Biochemist: A glutamate sits midway along a helix of our target, the large ribosomal subunit protein uL29c from brown algae, facing a nanobody.

The target is MSLPKIDEITMLTQGELEDEILNVKKELFRLRLRRGTKQSFKSHQIKHSKHRLAQLLMIKNSQK

The starting nanobody is QVQLQESGGGSVQAGGSLKLSCAASGRTSGIRTMGWFRQAPGQDREFVATIRRSGVTEYADSVKGRFTISRDNAKNTGYLQMNSLKPEDTAVYYCAARNFYIGFGPDEIDYWGQGTQVTVSS

The two are predicted to dock like this:
Amino acid sequence: MSLPKIDEITMLTQGELEDEILNVKKELFRLRLRRGTKQSFKSHQIKHSKHRLAQLLMIKNSQK
Amino acid sequence: QVQLQESGGGSVQAGGSLKLSCAASGRTSGIRTMGWFRQAPGQDREFVATIRRSGVTEYADSVKGRFTISRDNAKNTGYLQMNSLKPEDTAVYYCAARNFYIGFGPDEIDYWGQGTQVTVSS
Repeated sequence: MSLPKIDEITMLTQGELEDEILNVKKELFRLRLRRGTKQSFKSHQIKHSKHRLAQLLMIKNSQK
Repeated sequence: QVQLQESGGGSVQAGGSLKLSCAASGRTSGIRTMGWFRQAPGQDREFVATIRRSGVTEYADSVKGRFTISRDNAKNTGYLQMNSLKPEDTAVYYCAARNFYIGFGPDEIDYWGQGTQVTVSS
């Protein structure tokens, strides 16, 4: 199980960072809908996306 | 909802060059990262290169200095210039695209092309 790499996140521009946060939130929403509908689903994807979102928000907050 | 079509594959002798293209069609406005993977027989797909919409690139160590990835955002097309080709570069090359800026593992790819064969003879 690999953790998201923080170096990739710190190299994003502010606009890319904001756009990426929104994209990860949308992806988490889609993954939760798939689980609720019993579609084919990889639970690892939710865990990975939650970790990615936490790192993105941490970097966003540190740049204030 | 995005289709990727590779072209430019073929056979060359060692030391030669090829340029691959990947045309994206459909809902292409969401694509943030394009890139290439390759797969030799009996092996897993191997990362080759990525390019973000902004032009930022990353390369596998095995191709760094020999391959150059680029993209034309207006044409929704990515390119892979492959120079100083070696027999170990022989593989099916797959175009890949992703709606995210970071994370380009094979299990994270949103869209795959069908692949194009590259064969490098010694």

What surrounds that glutamate?

Structural biologist: It is the target's E20, numbering each chain sequentially rather than by an antibody scheme. The target's E8, E16, D19 and E27 add more negative charge, while I9, L12 and V24 offer nonpolar surface. The binder's CDR3 lies across this patch, with CDR1 and CDR2 alongside. Every structure and binding effect here is a computed estimate, untested by experiment.

Biochemist: The first mutant has F to G at position 100 and G to S at position 105, both in CDR3. F100 rests against the target's E20, N23, V24 and E27; G105 has no lasting contact. Is predicted binding better or worse than at the start?

Structural biologist: Worse. The model cannot place this binder reliably. Losing the ring is a plausible cause, though this pair cannot separate the edits.

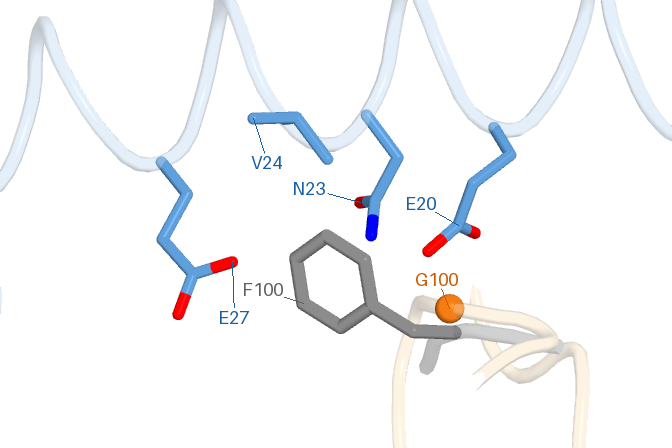
F to G at position 100 near the target's E20, N23, V24 and E27, with the old side chain gray, the new orange and target residues blue. Here and below, any dashes link polar atoms that lie close in one sampled model; the description keeps to bonds found in a majority of the models.

Biochemist: Take R to S at position 98 with Y to D at position 101. R98 lies near the target's like-charged R52. Y101 contacts the target's L12, E16, D19 and E20, hydrogen bonding to D19 and, through backbone, E20. Does the modelled association weaken or strengthen?

Structural biologist: It weakens greatly, leaving no dependable pose. Placing aspartate among carboxylates probably outweighs any relief from removing the arginine.

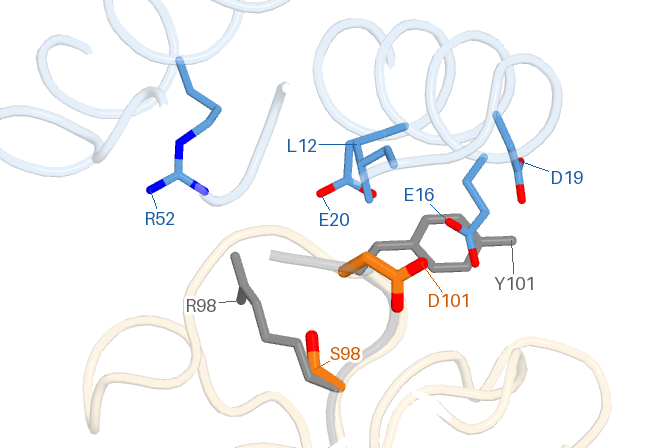
R to S at position 98 and Y to D at position 101, overlaid on the earlier pose near the target's E16, D19, E20 and R52.

Biochemist: Does F to G at position 100 alone, removing the ring beside the target's V24, help or hurt in the predictions?

Structural biologist: It hurts, and the pose becomes uncertain. This edit suffices without the serine, presumably because glycine covers no surface and loosens the loop.

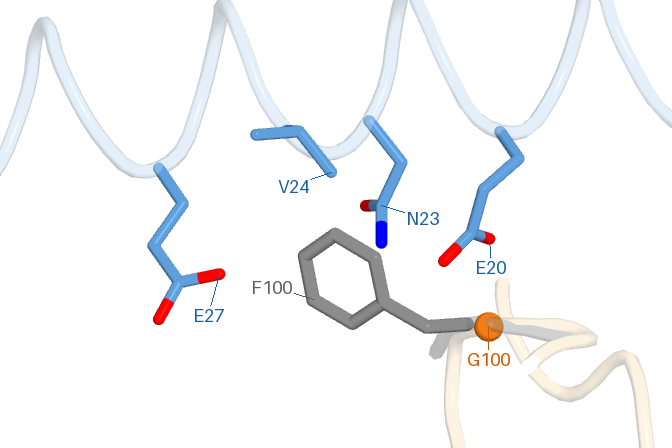
F to G at position 100, beside the target's E20, N23, V24 and E27.

Biochemist: Tell me whether F to Y at position 100, adding a hydroxyl to that same ring, leaves predicted binding better or worse.

Structural biologist: Worse, with no trustworthy placement. The hydroxyl may be awkward to accommodate against the target helix.

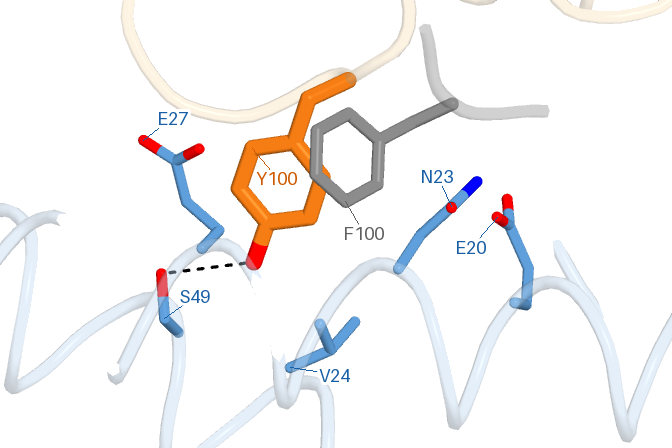
F to Y at position 100, with the target's E20, N23, V24, E27 and S49.

Biochemist: Consider F to S at position 100, again on that helix, with G to A at position 103, where glycine grazes the target's E8. Is the computed association weaker or stronger?

Structural biologist: Weaker, and the docking is unresolved. Serine probably cannot replace the ring's broad face; the alanine's share is unknown.

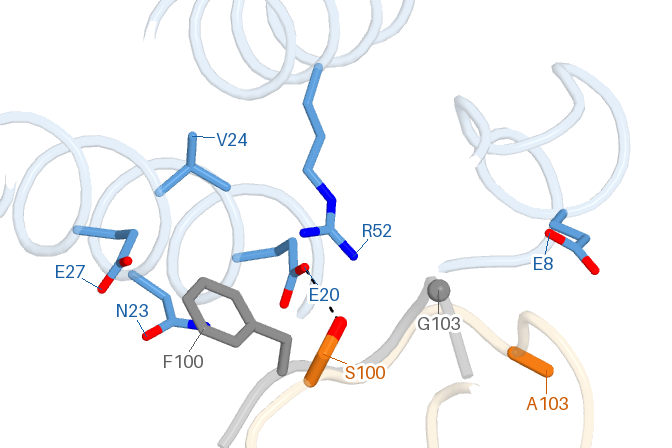
F to S at position 100 and G to A at position 103, near the target's E8, E20 and V24.

Biochemist: Next are Y to R at position 101 and I to L at position 102. Y101 spans the target's L12 to E20; I102 nestles against the target's E8, I9, L12 and R52, with a backbone hydrogen bond to E20. Should they help or hurt?

Structural biologist: They hurt predicted binding badly, and no clear pose emerges. Arginine suits the local charge, so shape may matter more here, but either edit could be responsible.

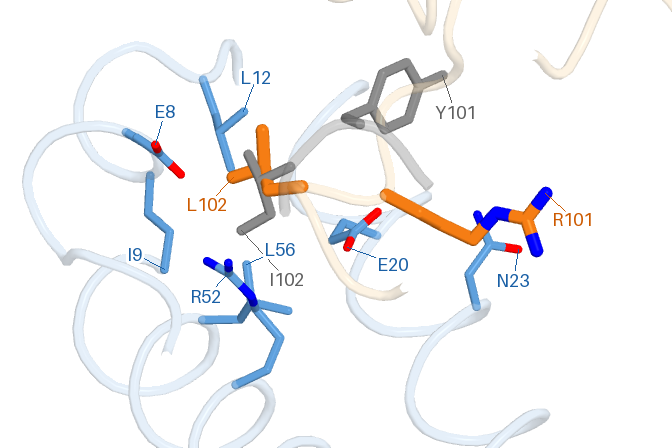
Y to R at position 101 and I to L at position 102, among the target's I9, L12, E20 and R52.

Biochemist: What about R to K at position 52, in CDR2, and N to K at position 99? The binder's R52 forms a salt bridge with the target's E16, and N99 a backbone hydrogen bond to the target's N23. Better or worse?

Structural biologist: Better, by prediction, making this the current lead. K52 now lies against the target's L12, and K99 keeps the backbone bond. Extra positive charge may suit this acidic surface, though neither edit is isolated.

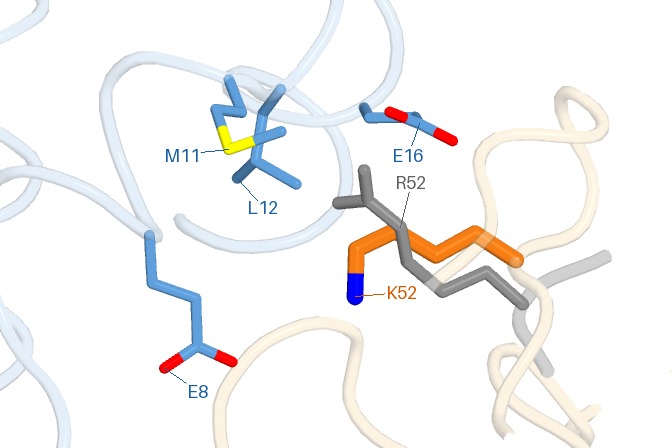
R to K at position 52, near the target's E8, M11, L12 and E16.

Biochemist: In this lead, G105 brushes the target's M1. Does G to E at position 105 weaken or strengthen the modelled association?

Structural biologist: It strengthens it, so E105 joins both lysines in the current lead. It only skims the target's K5. Opposite charges may attract, but so light a contact explains little.

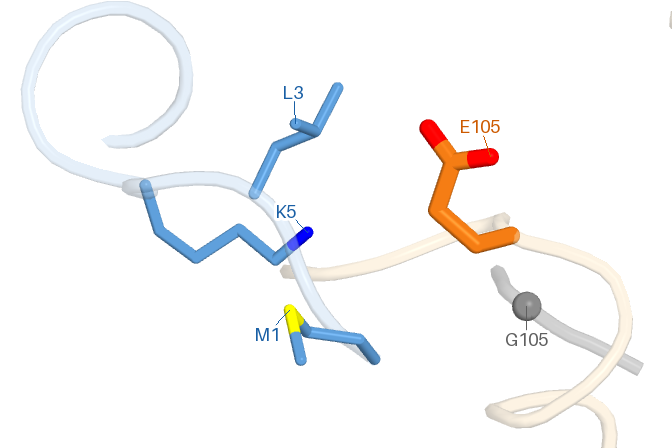
G to E at position 105, near the target's M1, L3 and K5.

Biochemist: Does F to I at position 100, where the ring covers the target's E20, N23, V24 and E27, help or hurt?

Structural biologist: It hurts considerably in the prediction, and the placement becomes unreliable. Being hydrophobic seems insufficient; branched isoleucine lacks phenylalanine's flat face and reach.

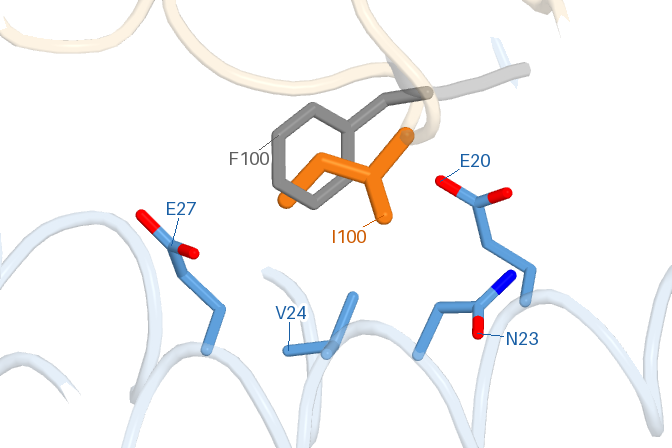
F to I at position 100, facing the target's E20, N23, V24 and E27.

Biochemist: Now E to M at position 58, in CDR2, and D to G at position 107, in CDR3. Neither old residue consistently touches the target. Is predicted binding better or worse?

Structural biologist: Better, and both enter the current lead. M58 settles against the target's L3, E8 and M11, the binder's V56 also reaches M11, and G107 stays out of contact. New nonpolar contact is a likely contributor, as is shedding negative charge near an acidic site.

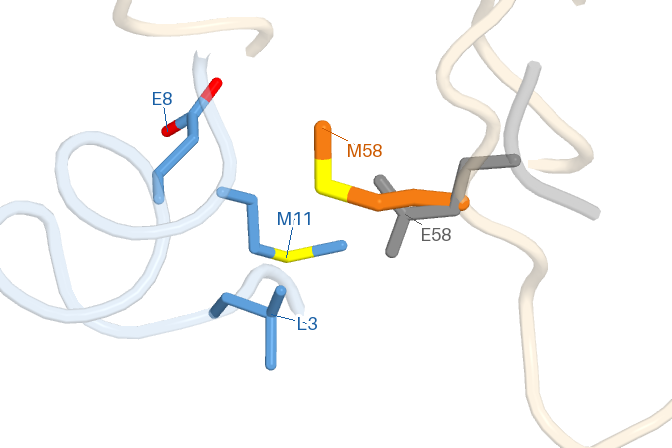
E to M at position 58, with the target's L3, E8 and M11.

Biochemist: The binder's K52 now pairs with the target's E8 while leaning on L12. Does K to Y at position 52 weaken or strengthen the computed association?

Structural biologist: It weakens it sharply. Tyrosine contacts the target's M11 instead, and the binder's R53 loses its salt bridge to the target's D19. This spot apparently wants a flexible positive side chain.

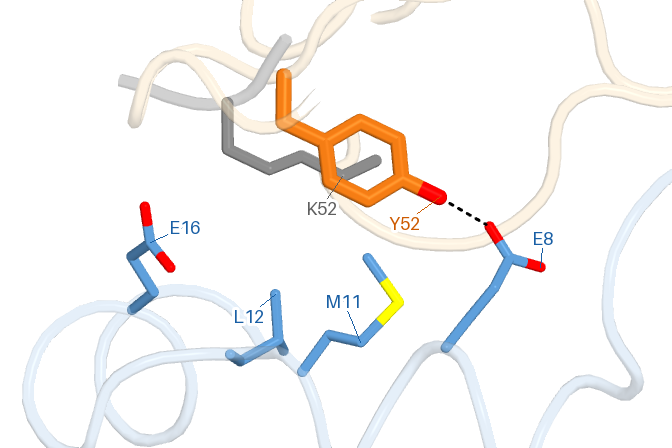
K to Y at position 52, near the target's E8, M11, L12 and E16.

Biochemist: Take I to K at position 102 and G to H at position 103. I102 sits among the target's K5, E8, I9, L12, E20 and R52; G103 makes a backbone hydrogen bond to E8. Help or hurt?

Structural biologist: They hurt modelled binding severely, with no settled pose. Lysine would bring charge into a partly nonpolar niche flanked by positive residues, and histidine may crowd the loop.

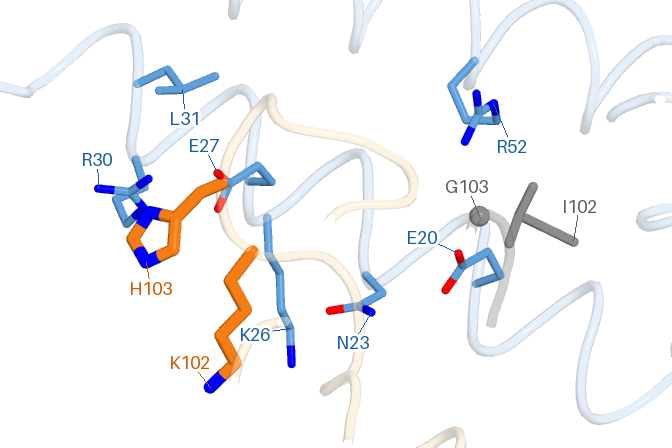
I to K at position 102 and G to H at position 103, overlaid on the earlier pose near the target's E20, N23, E27 and R52.

Biochemist: And K to D at position 99 with Y to D at position 101? K99 has its backbone bond to the target's N23, and Y101 its hydrogen bond to the target's D19. Better or worse than the current lead?

Structural biologist: Far worse, the prediction says, and it finds no convincing arrangement. The acidic helix probably repels the added carboxylates, and the ring is gone too.

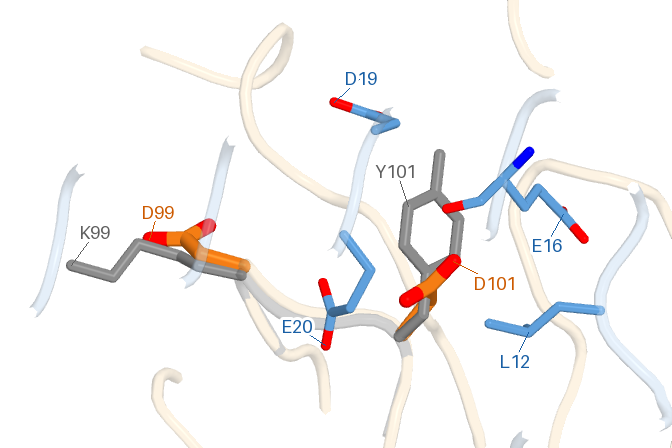
K to D at position 99 and Y to D at position 101, overlaid on the earlier pose near the target's E16, D19 and E20.

Biochemist: In CDR2, S54 touches the target's E16 and hydrogen bonds to it through backbone and side chain. Does S to P at position 54 weaken or strengthen the expected association?

Structural biologist: It weakens it. Proline, lacking both hydroxyl and amide hydrogen, cannot donate those bonds and loses contact. The binder's R53 shifts to the target's M11 and E16, R53 and Y101 lose their bonds to D19, and M58 leaves M11. Serine seems to hold its neighbours in register.

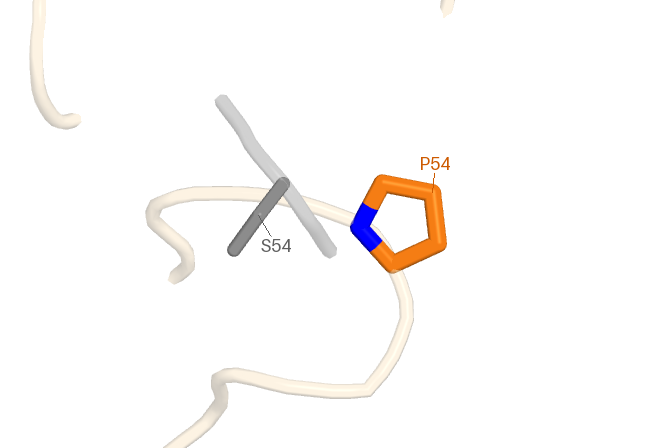
S to P at position 54, with the old binder overlaid on the new pose and no target residue close enough to draw.

Biochemist: Consider R to I at position 32, in CDR1, with F to Y at position 100. R32 makes a salt bridge to the target's D19, and F100 reaches from E20 to E27. Do they help or hurt?

Structural biologist: They hurt predicted binding greatly. I32 merely grazes the target's D19 and N23, and Y100 no longer reaches E27. The binder's K52 and S54 also lose their bonds to the target's E8 and E16. Losing the charge pair probably compounds the tyrosine's cost.

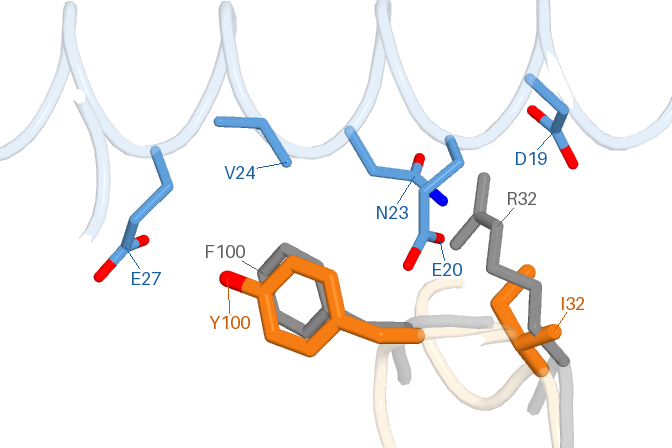
R to I at position 32 and F to Y at position 100, by the target's D19, N23 and E27.

Biochemist: Tell me whether S to N at position 54 with G to W at position 103 is better or worse. The old residues hydrogen bond to the target's E16 and E8, respectively.

Structural biologist: Much worse in the model, which cannot position the binder with assurance. Tryptophan may be too bulky there, and asparagine may misalign the bonds to the target's E16.

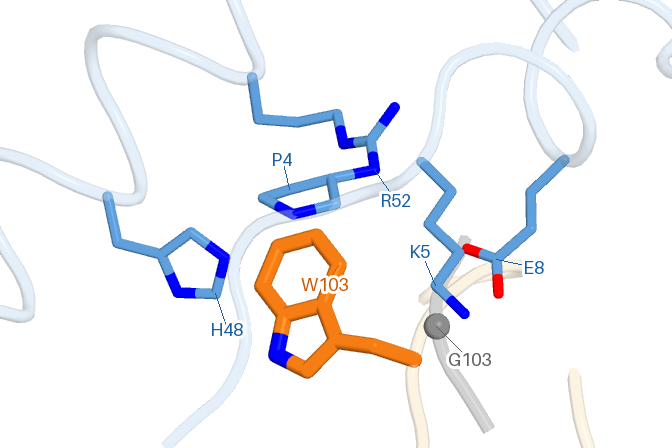
G to W at position 103, near the target's P4, K5, E8, H48 and R52.

Biochemist: Does F to G at position 100 with G to E at position 103 weaken or strengthen the association? These sit against the target's V24 and E8, respectively.

Structural biologist: It is predicted to weaken markedly, with the pose in doubt. Removing the ring was already costly, and glutamate near the target's E8 could add repulsion.

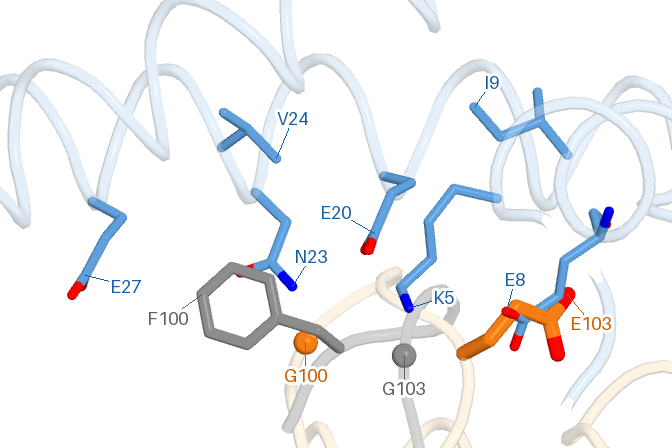
F to G at position 100 and G to E at position 103, overlaid on the earlier pose near the target's E8, E20 and V24.

Biochemist: Suppose the hydroxyl changes rings: F to Y at position 100 and Y to F at position 101. F100 covers the target's V24 and E27, and Y101 hydrogen bonds to the target's D19. Help or hurt?

Structural biologist: It hurts computed binding substantially. Y100 retains only the target's E20 and N23. F101 keeps the old packing and backbone bond but loses the bond to D19. The two rings appear to have distinct jobs.

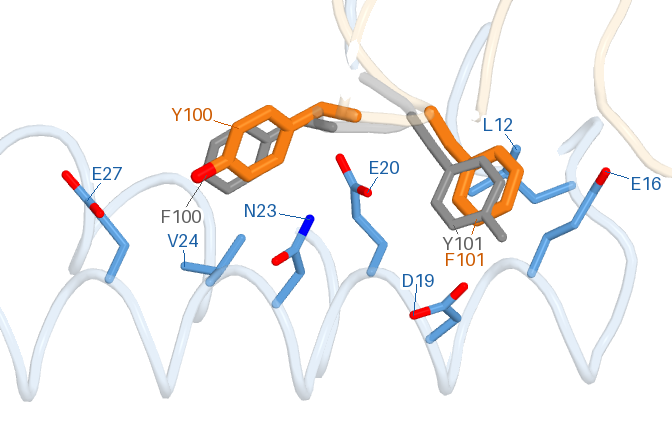
F to Y at position 100 and Y to F at position 101, along the target's D19, E20, N23 and V24.

Biochemist: Take R to P at position 53 with F to G at position 100. R53 pairs with the target's D19, and F100 lies along the same helix. Is predicted binding better or worse?

Structural biologist: Far worse. P53 only brushes the target's E16, and G100 scarcely meets E20 and N23. The binder's R98 moves away from the target's R52, but that relief apparently cannot repay a lost salt bridge and ring.

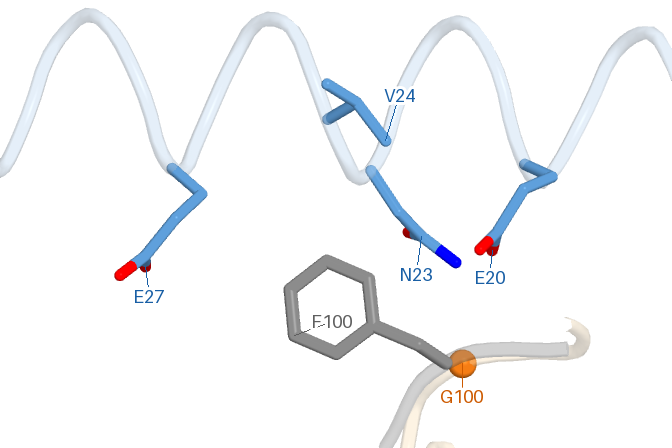
R to P at position 53 and F to G at position 100, with position 100 shown beside the target's E20, N23, V24 and E27.

Biochemist: Which design comes out best overall?

Structural biologist: The current lead, carrying K52, M58, K99, E105 and G107. It is predicted to bind far better than the start, with a confidently modelled interface in which E105 hydrogen bonds to the target's S2.

Its sequence is QVQLQESGGGSVQAGGSLKLSCAASGRTSGIRTMGWFRQAPGQDREFVATIKRSGVTMYADSVKGRFTISRDNAKNTGYLQMNSLKPEDTAVYYCAARKFYIGFEPGEIDYWGQGTQVTVSS

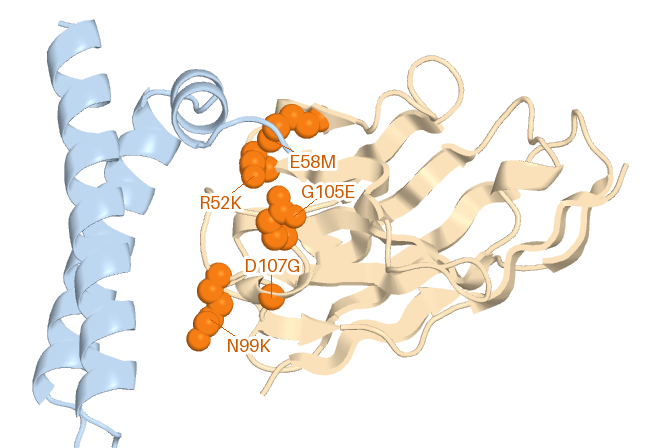
The final complex, target pale blue and binder pale orange, with side chains that differ from the start as orange spheres.

Biochemist: So what does this target want from a binder?

Structural biologist: The predictions favor a CDR3 core around the target's E20: phenylalanine at 100 against V24, tyrosine at 101 bonded to D19, isoleucine at 102 against I9 and L12, and glycine at 103 beside E8. Evidence is firmest for position 100, since the others change only in paired edits.

Around that core, they favor arginines at 32 and 53 for the target's D19, lysine at 52 for E8, serine at 54 for E16, and nonpolar residues at 56 and 58 for M11. Glutamate suits position 105, near the target's S2 and K5. They disfavor acidic residues facing the acidic helix, prolines at 53 or 54, tyrosine at 52, bulk at 103, and even conservative replacement of F100.